The target is a GyrI-like domain-containing protein from Paenibacillus, or possibly one domain of it. Its site is formed by two helical stretches, neighbouring strands and several loops, and mixes hydrophobic and charged side chains.

Target sequence: MSGNKTVLADILQVREVKQKAISLIGLQGVRLEDQHELFRGLESRLNEIDTKSNSYPYLVITPDFRPVVGVEAGSFGKVPLGMIAYTIPADDYVVFRFEKKHIGDFWSNICSNENQASYNIDLTKPRFERFSPELQPSGMVEWHLPVRRT

The starting design is a 92-residue minibinder with three helices: MSRRERERRARRIARRIRRRLRRIIRELEERIEEARRSGEYGKVKALIDRYLQEFRAKFDAAENERVRRALRIVLLALADFSPLVYWDPKGY

Folding the sequences together gives this model.
């Protein structure tokens, strides 16, 4: 009966995570169209970030729809010129993991009122995706969407 | 217009937005497949950027929270297609 739930169950894994804050160093754009330049800019300047914990990027989309592309930093060293420090808030998240080929199906279905209510998603908070080495070679996506507390 | 009529209108607008998103997604998937075959991604990137501009303007103008919520989903979906084209254009 619930076609949206059936489609999501066929294409994704869902988990709820209490996530500690994640400190990033990277680049922030003015509008979502800047994303490509942010990924390229981070990639070309990755060696400038001495405190990075790893080399894979995060994409954060802020509540005002400004993209941040950065890498996790283990400590507060110097932030390179033209970069920013950004902290992904500690919060509760619902995490959706699916194959890249299903990205259209994911976004087509997550927008339904049933799924929004079922997962209690709060898009007025920052949300993020990580591009980790375990996900990228497997063709997987993991979106972290914040949830409303009652 | 009454409060009830405004909310009913907002629900209709939000449904229209969600239906339009599904059509846009089908269009983007087709264009990405074409780009994969040709190796040329500029057209699909420009299309995504054009939709981002349109829906950002709609979001900035919208006052009803139900309508704004639907537009947030559209903006996130559009934004999600961009990194996949950049990072793994052969992964579709």
């Amino acid at each position: 009966m619930s076609g949206n739930k059936t489609v999501l169950a066929d294409i994704l894994q869902v988990r709820e995570v209490k996530q500690k804050a994640i400190s990033l160093i990277g680049l922030q754009g003015v509008r979502l169209e800047d994303q490509h330049e942010l990924f390229r800019g981070l990639e070309s300047r990755l060696n400038e970030i001495d405190t990075k914990s790893n080399s894979y990027p995060y994409l954060v989309i802020t509540p005002d729809f400004r993209p941040v592309v950065g890498v996790e930093a283990g400590s507060f060293g110097k932030v390179p010129l033209g970069m920013i420090a950004y902290t992904i808030p500690a919060d509760d998240y619902v995490v959706f993991r699916f194959e890249k080929k299903h990205i259209g199906d994911f976004w087509s279905n997550i927008c339904s009122n049933e799924n929004q209510a079922s997962y209690n998603i709060d898009l007025t908070k920052p949300r993020f995706e990580r591009f980790s080495p375990e996900l990228q070679p497997s063709g997987m996506v993991e979106w972290h969407l914040p949830v409303r507390r009652t | 217009m009454s409060r009830r009529e405004r909310e009913r209108r907002a629900r209709r607008i939000a449904r229209r937005i969600r239906r339009r998103l599904r059509r846009i997604i089908r269009e983007l998937e087709e264009r990405i497949e074409e780009a994969r075959r040709s190796g040329e991604y500029g057209k699909v990137k420009a299309l995504i950027d054009r939709y981002l501009q349109e829906f950002r303007a709609k979001f900035d103008a919208a006052e009803n929270e139900r309508v704004r919520r639907a537009l947030r989903i559209v903006l996130l979906a559009l934004a999600d297609f961009s990194p996949l084209v950049y990072w793994d254009p052969k992964g579709y």

All structures and binding outcomes here are computed, not measured. Each design is made from the best so far, the incumbent, and compared with it. Every swap is in the binder.

## Design 1: L76D/D80W

Both swaps are in helix 3. Leu76 lies against target Ile61, Phe65, Trp107, Leu123 and Arg127, while Asp80 hydrogen-bonds to target Trp107 and Trp143. With L76D/D80W, binding is expected to fall far below the incumbent's.

Asp76 forms a salt bridge with target Arg127 but gives up most of leucine's packing, and Trp80 loses both hydrogen bonds. Burying a charge or adding bulk could each be responsible.

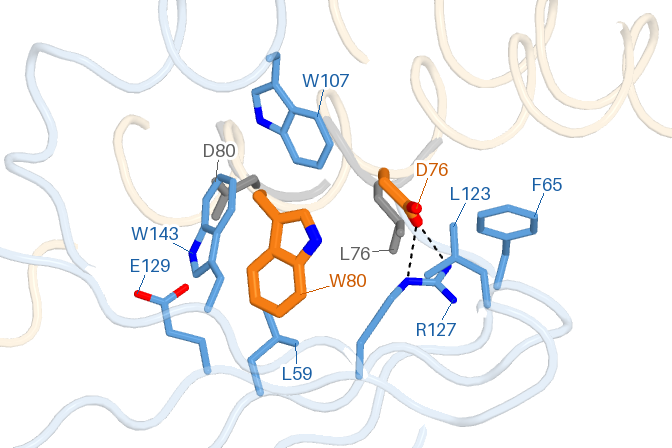
L76D/D80W near target Trp107, Arg127 and Trp143, with old side chains gray, new ones orange and target residues blue. Here and below, any dashes link polar atoms that lie close in one sampled model; the text follows the consensus of the predictions, so the two can differ.

## Design 2: R56N/W87G

Arg56, in helix 2, hydrogen-bonds to the backbone of target Asp64. Trp87, in helix 3, rests on target Phe39, Pro57 and Phe131. The binder bearing R56N/W87G is predicted to hold less well than the incumbent.

Asn56 only grazes the target and Gly87 has no lasting contact. Losing the large ring is a plausible cost, though the missing hydrogen bond may matter too.

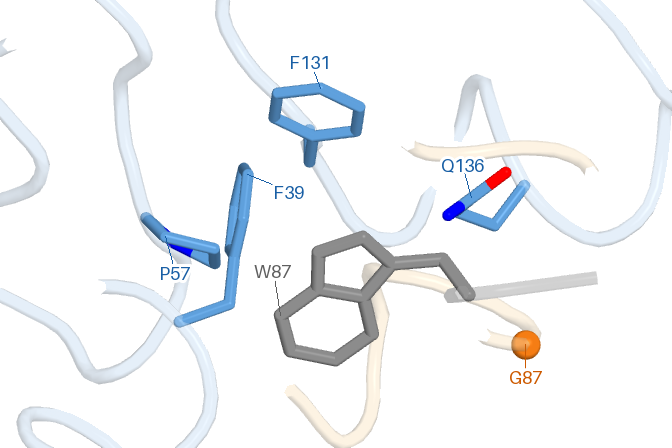
W87G beside target Phe39, Pro57 and Phe131.

## Design 3: L76K

Leu76, between the target's hydrophobic side chains and its Arg127, now changes alone. With L76K introduced, predicted affinity falls sharply.

The binder shifts, and Lys76 lies against target Leu32, Ile61 and Trp107. A positive charge is probably unwelcome in a largely nonpolar spot next to an arginine.

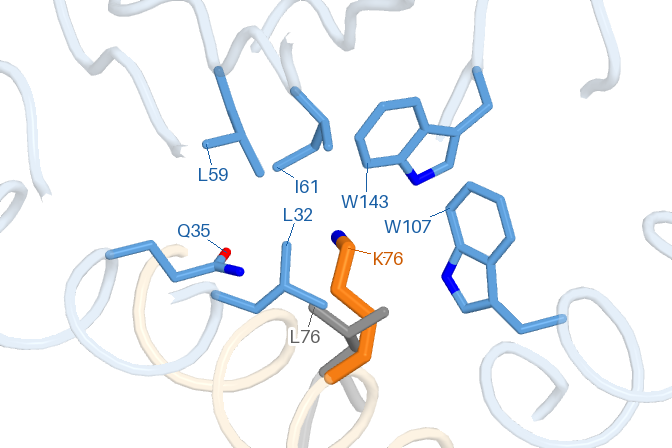
L76K near target Leu32, Ile61 and Trp107, with the old binder laid onto the new pose.

## Design 4: L76N

The same leucine, touching target Ile61, Phe65, Trp107, Leu123 and Arg127, becomes asparagine. Binding is expected to increase, and L76N becomes the incumbent.

Asn76 stays against target Trp107 and Leu123 and hydrogen-bonds to Arg127 through both side chain and backbone. Binder Arg72 also gains a hydrogen bond to the backbone of target Leu123. A neutral amide seems to satisfy the target's arginine without burying another charge, which would fit the lysine and aspartate results.

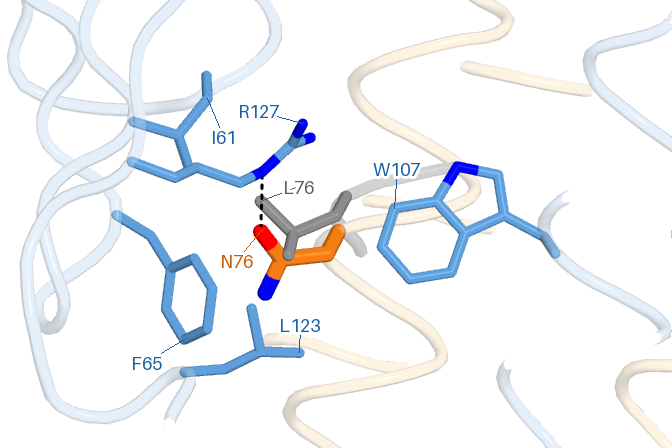
L76N among target Ile61, Phe65, Trp107, Leu123 and Arg127.

## Design 5: L84F

Leu84, in helix 3, touches target Ile103. The binder bearing L84F is predicted to hold about as well as the incumbent, which stays.

Phe84 reaches target Lys100 as well as Ile103, but the larger surface apparently adds little.

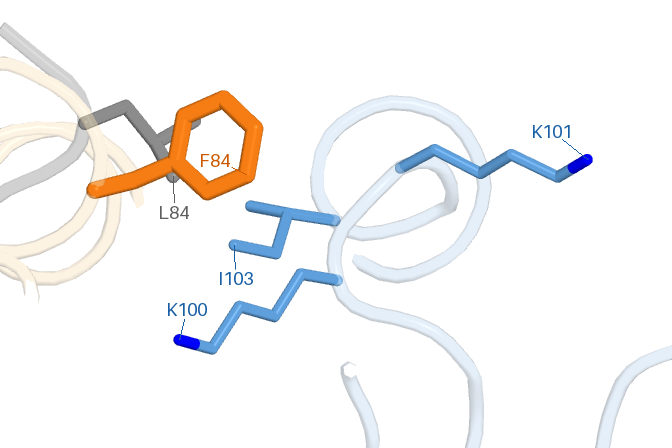
L84F beside target Lys100 and Ile103.

## Design 6: L21F/R56F

Leu21, in helix 1, meets target Cys111, and Arg56 bonds to the backbone of target Asp64. With L21F/R56F introduced, computed affinity falls.

Phe21 contacts target Trp107 instead, and Phe56 lies on target Leu32 and Phe65. Both designs that replace Arg56 lose its hydrogen bond and fare worse, which is suggestive, but each carries a second swap.

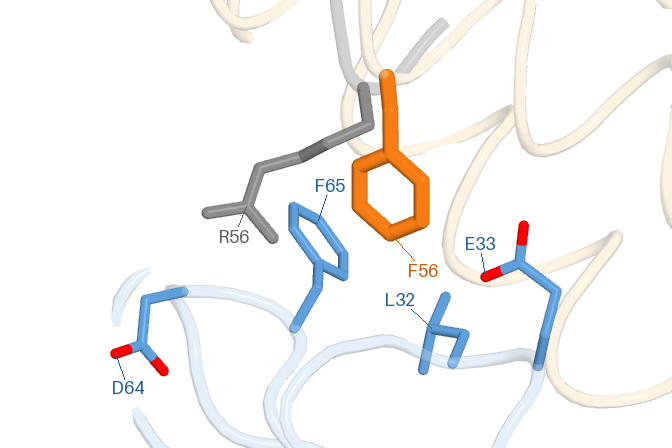
R56F near target Leu32, Asp64 and Phe65.

## Design 7: F81L/Y92F

Phe81, in helix 3, covers target Ile103 and Gly104, while the terminal Tyr92 touches target Phe39, Glu43 and Pro57. With F81L/Y92F, binding is expected to stay level, so neither swap is kept.

Leu81 retains only target Ile103, and Phe92 adds target Leu42 to the tyrosine's contacts. Either both changes are minor or they offset each other.

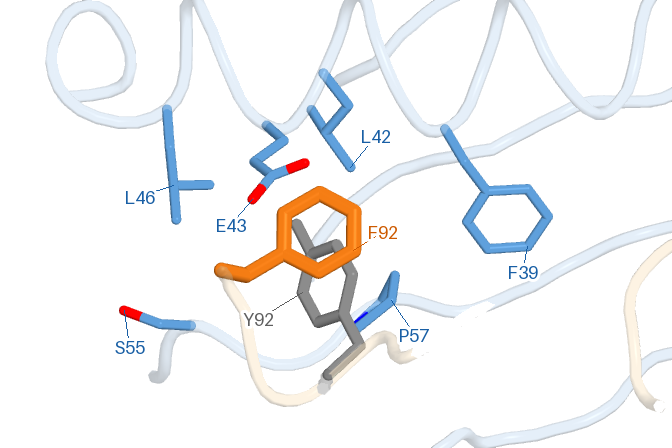
Y92F near target Phe39, Leu42, Glu43 and Pro57, with the old binder laid onto the new pose.

## Design 8: Y92K

Tyr92, against target Phe39, Glu43 and Pro57, now changes alone. The binder bearing Y92K is predicted to hold as well as the incumbent, which remains.

Lys92 makes no persistent contact, so the terminal ring's packing looks dispensable.

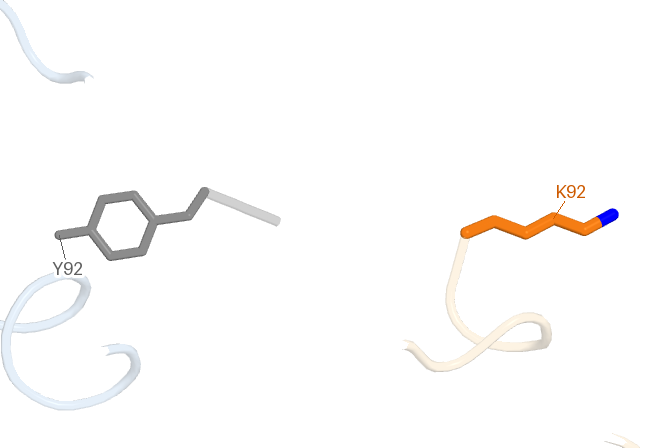
Y92K, with the old binder laid onto the new pose and no target residue close enough to draw.

## Design 9: I73V/F81L

Ile73, in helix 3, touches target Trp107, and Phe81 covers target Ile103 and Gly104. With I73V/F81L introduced, modelled affinity holds steady, and the incumbent stands.

Val73 still reaches target Trp107 and Leu81 still reaches Ile103. Smaller hydrophobic side chains appear sufficient to preserve those contacts.

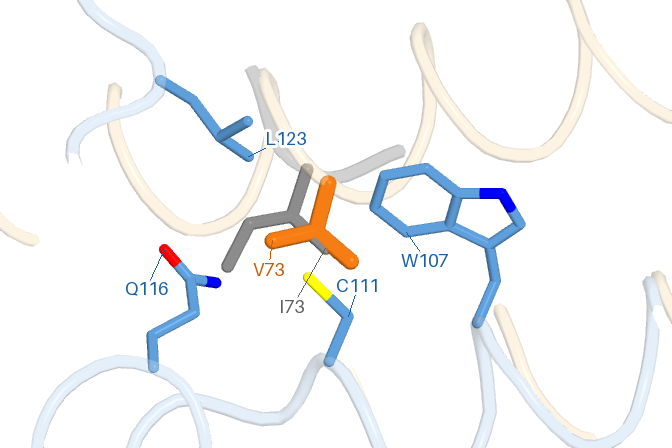
I73V near target Trp107, Cys111 and Leu123.

## Design 10: L21M/P83V

Leu21 sits on target Cys111, while Pro83, in helix 3, only brushes target Gln35. With L21M/P83V, binding is expected to increase, and both swaps join L76N in the incumbent.

Met21 keeps target Cys111, which binder Arg18 now touches too, and Val83 settles against target Phe131. Flexible methionine may fit better, and replacing proline may relax the helix, but the two effects cannot be separated.

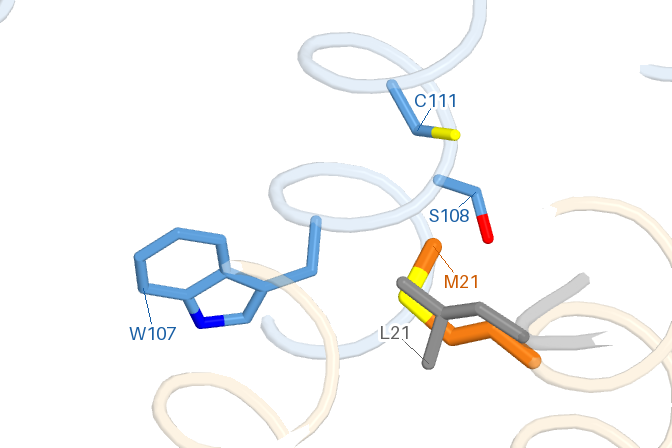
L21M beside target Trp107, Ser108 and Cys111.

## Design 11: M21R/F59N

Met21 contacts target Cys111, and Phe59, in helix 2, contacts target Phe65. The binder bearing M21R/F59N is predicted to hold far less well than the incumbent.

Neither new residue stays in contact, and the binder moves on the target. Making two hydrophobic contacts polar probably loosens helices 1 and 2, though one swap might account for most of the loss.

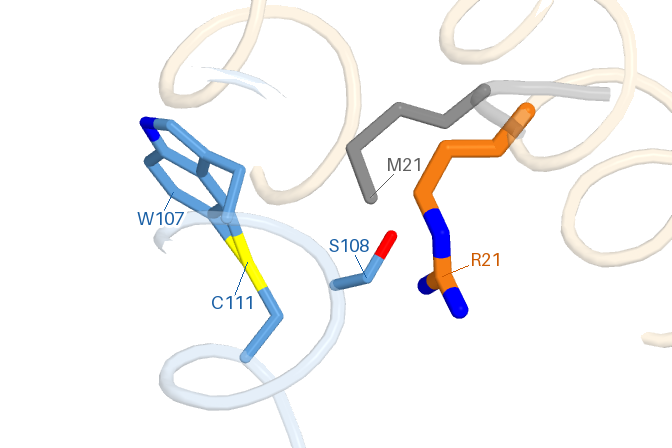
M21R near target Trp107, Ser108 and Cys111.

## Design 12: G42A/D49R

In helix 2, Gly42 has no regular target contact and Asp49 lies against target Glu33. With G42A/D49R introduced, predicted affinity is essentially unchanged, and neither swap is kept.

Ala42 remains clear of the target. Arg49 touches target Glu33 without forming a salt bridge, perhaps why reversing the charge brings no evident gain.

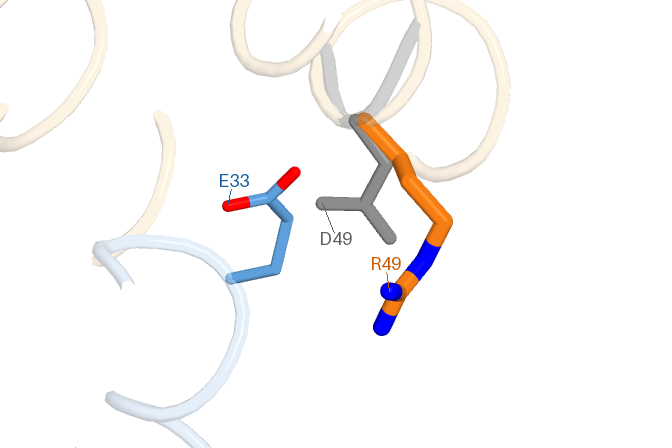
D49R beside target Glu33.

## Design 13: I73Y/D88E

In the incumbent, Ile73 touches target Trp107 and Cys111, and Asp88, in helix 3, forms a salt bridge with target Lys100. With I73Y/D88E, binding is expected to increase, and both swaps are carried forward.

Tyr73 spreads across target Trp107, Ile110, Cys111, Gln116 and Leu123, while Glu88 loses the salt bridge. Binder Asn76 gives up its backbone hydrogen bond to target Arg127 but keeps the side-chain one. Fuller packing by the tyrosine is the likelier explanation, although that swap is never tested alone.

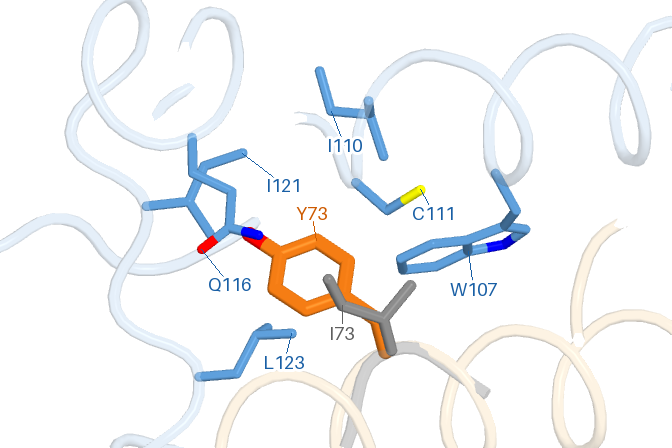
I73Y among target Trp107, Ile110, Cys111, Gln116 and Leu123.

## Design 14: L52M/F81Y

Leu52, in helix 2, lies on target Leu32 and Glu33, and Phe81 on target Ile103 and Gly104. The binder bearing L52M/F81Y is predicted to match the incumbent, which stays.

Met52 keeps the same partners, and Tyr81 hydrogen-bonds to the backbone of target Gly104. That bond may merely replace one to water.

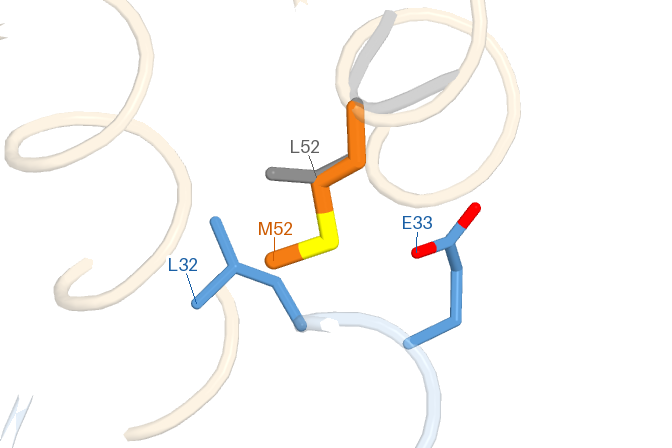
L52M beside target Leu32 and Glu33.

## Design 15: R18Q/E65F

Arg18, in helix 1, touches target Cys111, and Glu65, in helix 3, skims target Thr124. With R18Q/E65F introduced, computed affinity holds steady, so neither swap is kept.

Gln18 adds a hydrogen bond to the backbone of target Cys111, while Phe65 of the binder finds no stable partner. Both positions are probably peripheral.

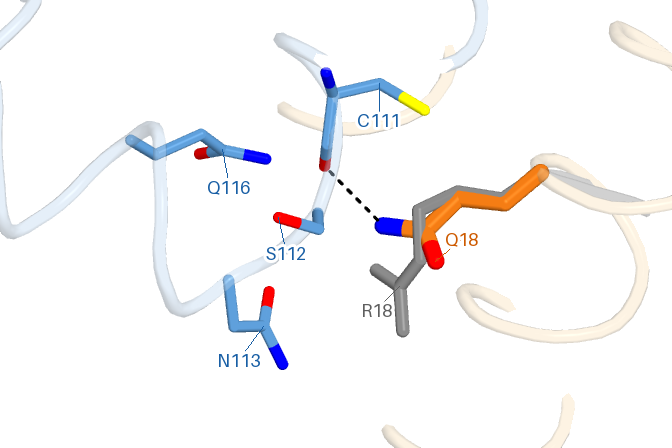
R18Q near target Cys111, Ser112, Asn113 and Gln116.

## What the target wants

The best overall is design 13, which carries L21M/I73Y/L76N/P83V/D88E. It is predicted to bind far better than the start, with a confidently modelled interface.

Final sequence: MSRRERERRARRIARRIRRRMRRIIRELEERIEEARRSGEYGKVKALIDRYLQEFRAKFDAAENERVRRALRYVLNALADFSVLVYWEPKGY

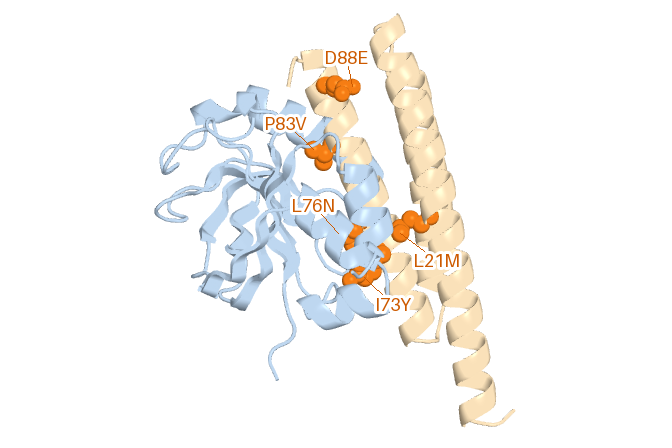
The whole final complex, with the target pale blue, the binder pale orange and side chains that differ from the start as orange spheres.

The predictions favor an interface carried by helix 3 around target Trp107 and Arg127. The clearest preference, shown by single swaps, is at binder position 76, where a small neutral hydrogen-bonding side chain beats leucine and lysine does badly. Beside it, Asp80 hydrogen-bonds to target Trp107 and pairs with Arg127.

Paired swaps point, less firmly, to a large aromatic at binder position 73, valine at 83 and tryptophan at 87, the last two against target Phe131. On the flanks, they favor a flexible hydrophobic residue at 21 against target Cys111 and phenylalanine at 59 against target Phe65. Keeping Arg56 is prudent, although its hydrogen bond is absent from the final model.

Binder positions 18, 49, 52, 81, 84 and 92 appear to tolerate the swaps tried. The changes to avoid, on these predictions, are a charge at 76, a bulky replacement for Asp80, and stripping the hydrophobic side chains from 21, 59 or 87, though only lysine at 76 is shown to be costly on its own.